# Reading an antibody interface on a TusA sulfurtransferase

Let us begin with an arginine. It sat on a strand of our target, a TusA family sulfurtransferase from Acetobacteraceae, and both chains of an antibody Fv converged on it. Every structure and binding outcome here was computed, and none was measured.

Here is the target: MLKSMSDQPDQQLDIRSETCPMTFVRTRLKLDRMAKGELLEVLYAGEEPARNLPKTATEQGHAVILHEEGRLIIRKG

Here is the starting antibody: VH: QVQLQQSGPRLVRPSQTLSLTCAISGDSVNKYLTVWSWIRQSPSRGLEWLGRTAYSSRFNNDYAVSVKSRITVNPDTSRNQFTLQLNSVTPEDTALYYCARVDVSRRRDYFDYWGQGTLVTVSS VL: QSALTQPASVSGSPGQSITISCTGTSSDVGILDTLTWYQQHPDKAPKVLLYYVDERPSGVSSRFSGSKSGNTASLTISGLQAEDQADYHCSSLLENIRFVFGGGTKLTVL

Backbone model:
């Protein structure tokens, strides 16, 4: 087996078509079902999720690994 | 086993650009969320993280505020290496320079492999 | 000014336990969550002792232990040995894959 599976996040979520509060709700629900240490990639659009998703993830005990425009990588805490 | 081999000049004149190369064996510069950093050490300031490149879907670079205006870290997948460029150096940039790796994708959030170190003197 | 502050030096005698502190700023509540300790002997690169405050990589002696309370993390070395004489550095992984080091602590074994 080639190692391509280990070169990607464990879970992916595309919420670019969503707005608050569904951006938060869907992100939280995804994280709630993940095991500690797993990586979630989130694709989003707009300034509100850019500001609020990293903040809420941190408040809920997760780690924001990387945040670039429209893309967020979170490690489940 | 991962090995990091450094190369570059040991003497640089003030106002010039310091350039160092870190060649990687046993790993890939573009491995997912593997972080390739430059760190320097001096008696007066201890260890200083300078900057890094990391691949996730593209290379993403970030730098310490103290050097952000003068630094570039460039990955090179064809040569499996990454470089440091530090512009407009002064004697305060005299230090022992290291390259080092962190494997963030495996929650090993520490520098596990280091280059051999390059002592760079900035002097007339 | 580093976001992590360490004492410049500490000393102890063989067989004693000693503690080295690493203090974060009160404004960065999470800085110690990823706190890592490195040991560095002269002319060598740093070597990890503990990460995530108290996790020990394979091959690191159980004489090294870590803790945190408030905004201070501590490295404790029990049963001090001559070979423990070295520099000790704390470090943290910050958001957007950034790192910070403390100023370092020189441990002298008398």

That arginine was Arg75, and the site also offered hydrophobic Ile65, Leu66 and Ile73 and charged Glu68 and Arg71. I will label antibody residues heavy or light, numbered sequentially along each chain; all others are the target's. Each step started from the running best.

## Heavy CDR3 and CDR2 against the strands

The first substitution was heavy valine 104 to leucine. The valine lay against Ile65 and made a backbone hydrogen bond to Arg75. With leucine, the complex was predicted to be less stable. No reliable pose emerged, but leucine branches farther from the backbone and may have fitted poorly.

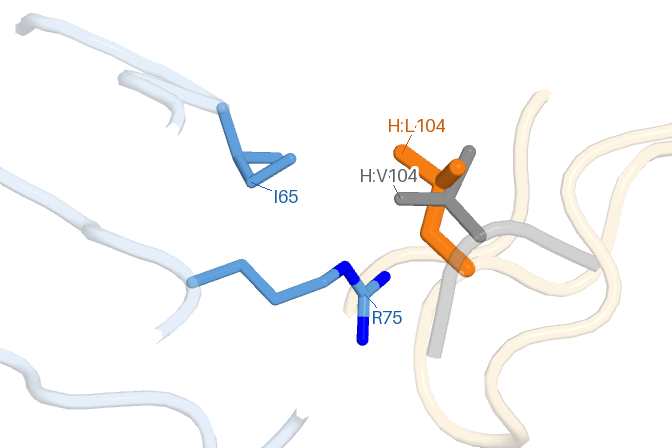
Heavy valine 104 to leucine near Ile65 and Arg75, with the old side chain gray, the new one orange and target residues blue. These views use one predicted model apiece and draw its polar contacts as dashes; the discussion ignores those that don't recur across predictions.

Next came heavy asparagine 60 to threonine, in CDR2, where the asparagine touched Leu66 and hydrogen-bonded to Glu68. Taken alone, this variant was expected to bind more tightly, and it became the running best. Threonine only grazed Leu66, Glu68 and Arg71, so the contacts did not explain the gain.

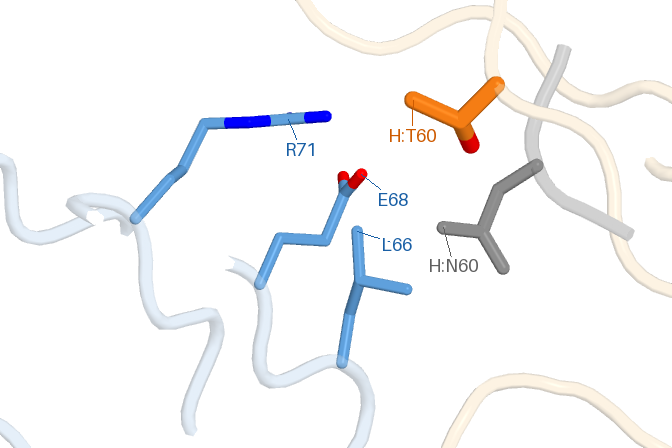
Heavy asparagine 60 to threonine, with Leu66, Glu68 and Arg71.

## Around Glu68 and Arg75

One step combined heavy leucine 33 to alanine, heavy arginine 58 to lysine and light tyrosine 52 to threonine. The originals respectively covered Ile73, formed a salt bridge with Glu68 and hydrogen-bonded to Arg75. This variant's computed binding was far weaker than the running best's, with no dependable pose. All three side chains lost reach, though none could be blamed alone.

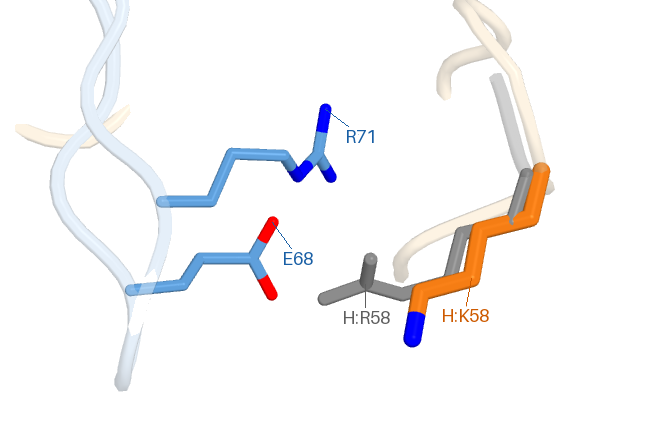
Heavy arginine 58 to lysine, overlaid on the earlier pose, with Glu68 and Arg71.

Then came heavy aspartate 109 to isoleucine, at CDR3's salt bridge with Arg75. That swap left a much weaker predicted binder. Its placement was uncertain, but a hydrocarbon cannot replace a carboxylate, and Arg75 probably lost its countercharge.

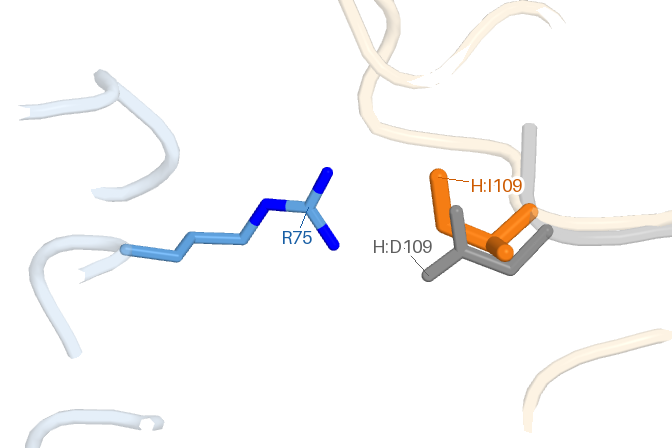
Heavy aspartate 109 to isoleucine, overlaid on the earlier pose, with Arg75.

## Light CDR3 beside Ile65

Now consider light asparagine 96 to leucine. The asparagine paired backbone to backbone with Ile65 and hydrogen-bonded to the backbone of His67. Once the antibody acquired leucine, the modelled complex was less stable. Leucine merely brushed Val64 and Ile65, and the pose shifted, with heavy Ser56 and Ser57 bonding to Glu68. In this setting, the new contacts apparently did not repay the lost bonds.

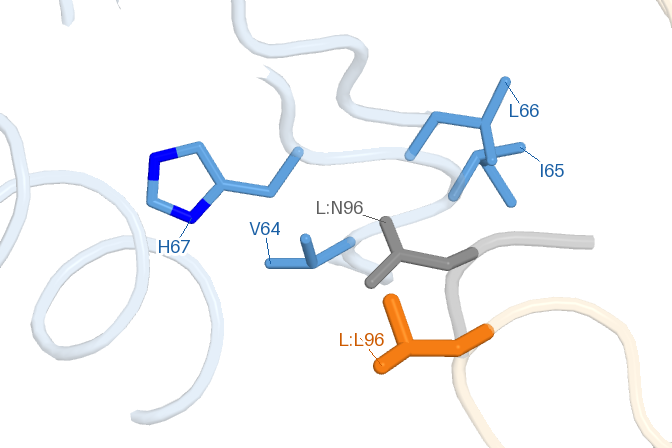
Light asparagine 96 to leucine, with Val64, Ile65, Leu66 and His67.

## The heavy loops from Ile65 to Arg75

In CDR1, the next substitution was heavy leucine 33 to glutamate, at the contact with Ile73. By itself, it was predicted to loosen binding greatly. No pose could be trusted, but placing a charge against a hydrophobic side chain was probably costly.

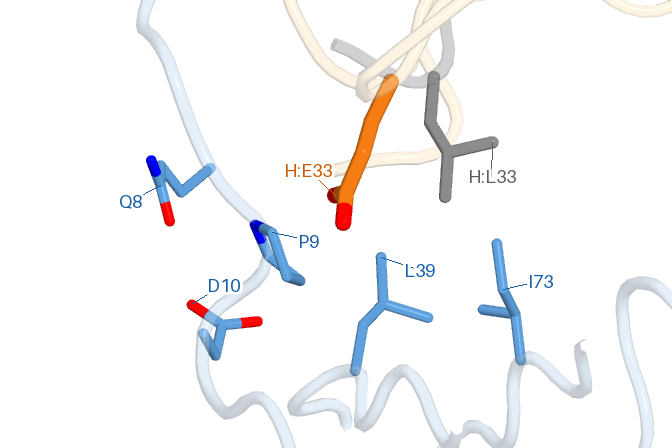
Heavy leucine 33 to glutamate, overlaid on the earlier pose, with Asp10, Leu39 and Ile73.

Heavy leucine 33 to tryptophan altered the same Ile73 contact. Here, computed binding was far weaker than the running best's, and the pose was unresolved. Tryptophan is hydrophobic but bulky, which suggested that shape mattered too.

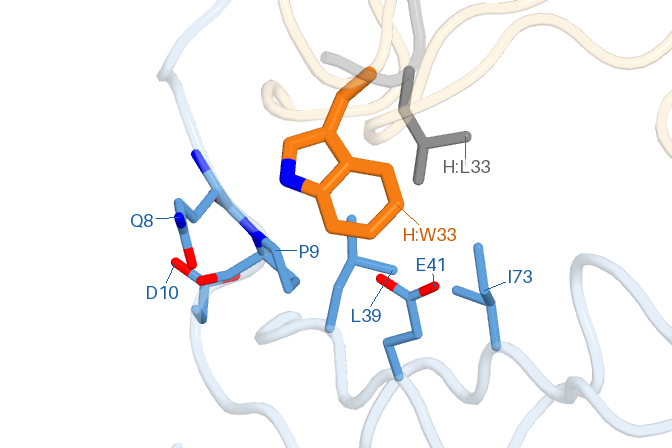
Heavy leucine 33 to tryptophan, overlaid on the earlier pose, with Pro9, Leu39 and Ile73.

What about heavy arginine 58 to glutamine? The arginine paired with Glu68 while lying near the like charge of Arg71. With glutamine swapped in, the antibody ended up a far weaker predicted binder, without a clear pose. The salt bridge likely outweighed any repulsion.

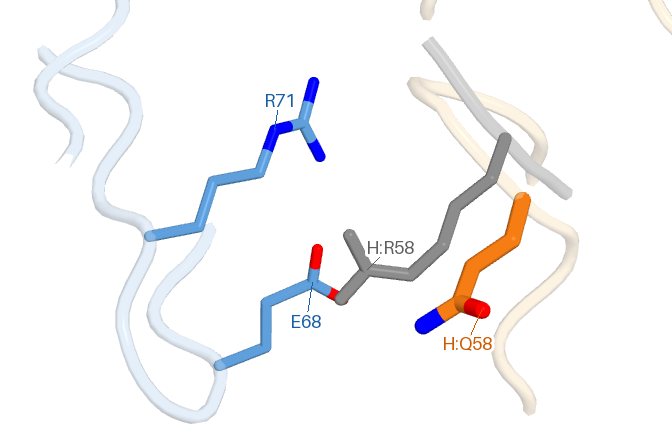
Heavy arginine 58 to glutamine, with Glu68 and Arg71.

Another step joined heavy asparagine 30 to serine, heavy threonine 60 to serine and heavy valine 104 to leucine. The asparagine had no steady contact, the threonine skimmed Leu66, Glu68 and Arg71, and the valine made its backbone bond to Arg75. Given all three, the complex was expected to be much less stable, and no firm pose appeared. Leucine had already hurt alone, but the serines may have contributed.

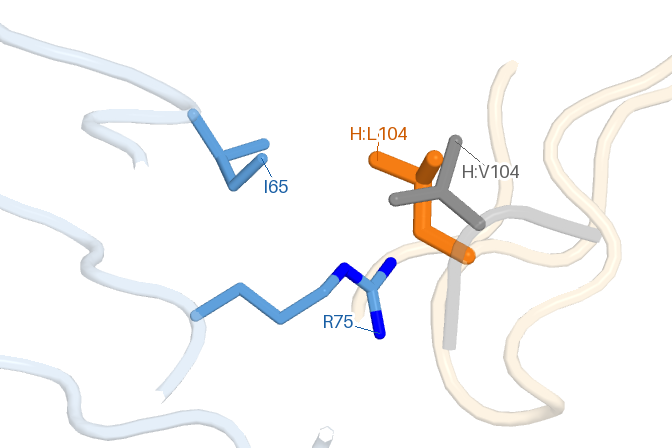
Heavy valine 104 to leucine, with Ile65 and Arg75.

## The N-terminal loop and nearby strands

Heavy serine 105 to tyrosine came with light leucine 93 to phenylalanine, one in each CDR3. The serine scarcely reached Leu39, and the leucine had no lasting contact. This variant was predicted to bind far more tightly, and both substitutions were carried forward.

Heavy Tyr105 lay against Lys3, Ser6 and Leu39, with a backbone hydrogen bond to Lys3, while light Phe93 settled onto Ile65. The rings plausibly filled space that the smaller side chains had left open, although their contributions could not be separated.

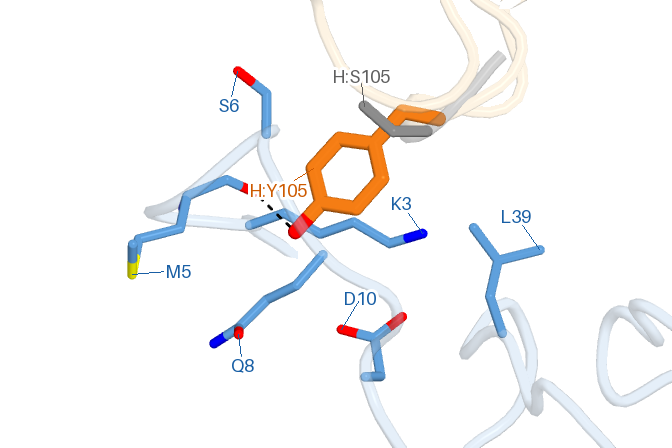
Heavy serine 105 to tyrosine, with Lys3, Ser6 and Leu39.

Next were heavy arginine 52 to valine, heavy tyrosine 105 to leucine and light isoleucine 97 to methionine. The arginine grazed Leu66, the tyrosine held the contacts just described, and the isoleucine met Ile65 through packing and backbone pairing. This trio's modelled binding was far weaker than the running best's. With no credible pose, lost packing was only a possible cause.

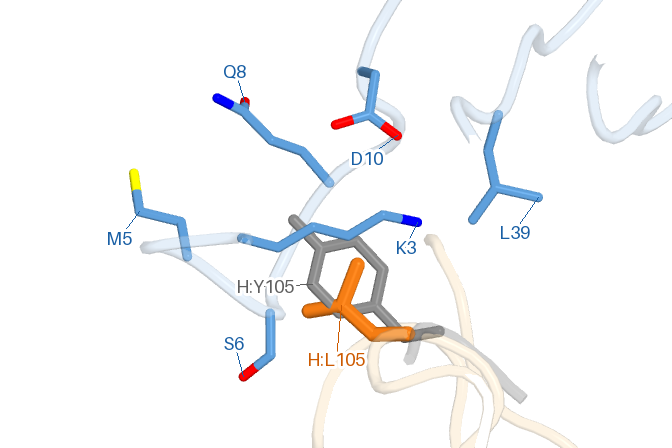
Heavy tyrosine 105 to leucine, overlaid on the earlier pose, with Lys3, Ser6 and Leu39.

Heavy tyrosine 32 to valine was paired with heavy serine 56 to threonine. The tyrosine rested on Asp7, Gln8 and Pro9, and the serine hydrogen-bonded to Arg71. Swapping both gave a much weaker predicted binder whose position was unclear. Losing the ring, crowding the hydrogen bonds, or both could have been responsible.

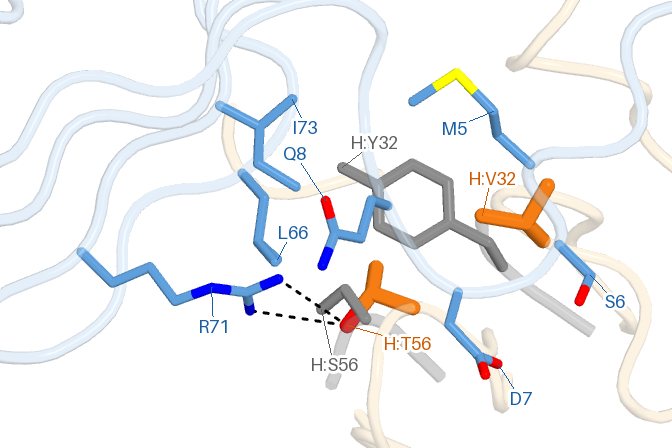
Heavy tyrosine 32 to valine and heavy serine 56 to threonine, with Asp7, Gln8 and Arg71.

Then came heavy threonine 60 to serine, heavy valine 104 to isoleucine and heavy tyrosine 105 to lysine. The originals respectively skimmed the Glu68 region, bonded to Arg75 and spanned Lys3, Ser6 and Leu39. With these, the complex was computed to be about as stable as before, so the running best stayed.

Heavy Ser60 hydrogen-bonded to Glu68, heavy Ile104 touched Ile65 and kept the Arg75 bond, and heavy Lys105 bonded to the backbones of Met5 and Gln8. These contacts may have offset the missing ring.

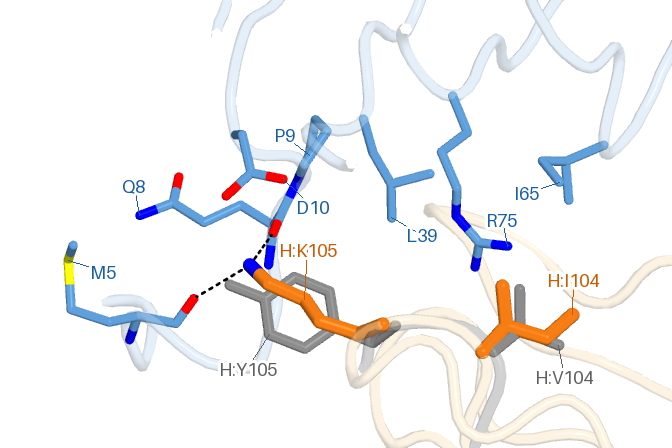
Heavy valine 104 to isoleucine and heavy tyrosine 105 to lysine, with Met5, Gln8, Ile65 and Arg75.

## Across Leu39, Ile73 and Arg75

Heavy leucine 33 to phenylalanine accompanied heavy arginine 107 to lysine. The leucine now touched Leu39 and Ile73, and the arginine lay against Arg75 despite their like charges. Together, the substitutions were expected to make binding far looser.

The antibody moved to another patch, with heavy Phe33 on Pro21 and Phe24, and heavy Lys107 against Arg28 and salt-bridged to Asp32. Either substitution might have spoiled the original fit.

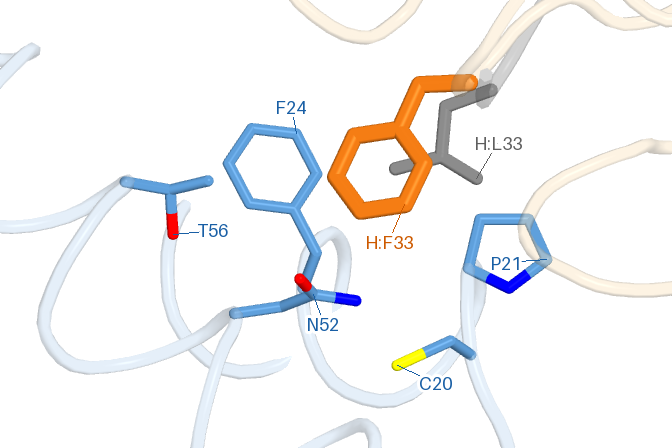
Heavy leucine 33 to phenylalanine, with the old antibody overlaid on the new pose near Pro21 and Phe24.

## Around Leu66

Now take heavy alanine 54 to valine, heavy threonine 60 back to asparagine and light asparagine 96 to leucine. The alanine had no steady contact, the threonine brushed Leu66, Glu68 and Arg71, and the light asparagine bonded to the Ile65 and His67 backbones. This variant's predicted binding was stronger, and it became the running best.

All three new side chains met Leu66. Heavy Asn60 regained its Glu68 bond, light Leu96 touched His67 and paired backbones with Val64, and light Glu95 gained bonds to Thr58 and Val64. Light Leu96 and heavy Asn60 had each been the poorer choice individually, so their effects probably depended on their neighbours.

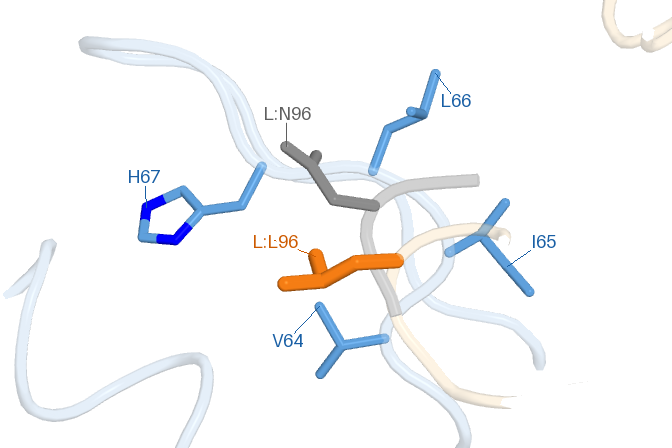
Light asparagine 96 to leucine, with Val64, Ile65, Leu66 and His67.

## The whole interface

That design was the best overall, with predicted binding far stronger than the start's. It differed by heavy Val54 and Tyr105 and light Phe93 and Leu96.

Here is its sequence: VH: QVQLQQSGPRLVRPSQTLSLTCAISGDSVNKYLTVWSWIRQSPSRGLEWLGRTVYSSRFNNDYAVSVKSRITVNPDTSRNQFTLQLNSVTPEDTALYYCARVDVYRRRDYFDYWGQGTLVTVSS VL: QSALTQPASVSGSPGQSITISCTGTSSDVGILDTLTWYQQHPDKAPKVLLYYVDERPSGVSSRFSGSKSGNTASLTISGLQAEDQADYHCSSFLELIRFVFGGGTKLTVL

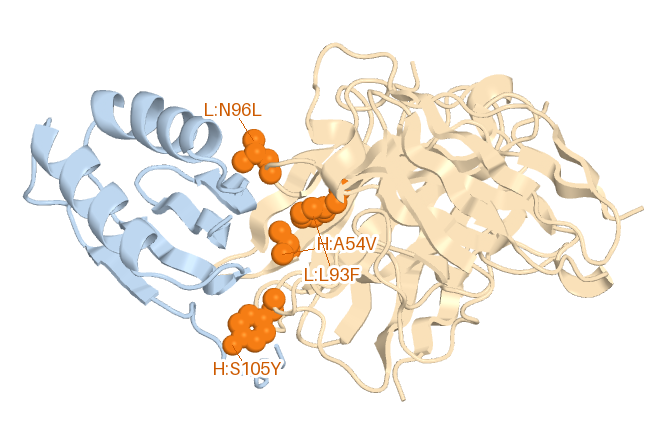
The final complex, with the target pale blue, the antibody pale orange and side chains that differ from the start as orange spheres.

So what did this target want? The predictions favored complementary charges, with heavy Asp109 facing Arg75 and heavy Arg58 facing Glu68. The favored design also kept hydrogen bonds from light Tyr52 to Arg75 and from heavy Ser56 and Ser57 to Arg71.

For packing, the predictions favored a medium aliphatic side chain at heavy 33 and a beta-branched one at heavy 104. They favored aromatics at heavy 32 and 105 along the N-terminal loop and at light 93 on Ile65, plus a cluster around Leu66. Those aromatic and cluster preferences rested on combined substitutions, and one combination tolerated lysine at heavy 105. The things to avoid were neutralizing either salt bridge, putting glutamate or a large ring at heavy 33, and using leucine at heavy 104.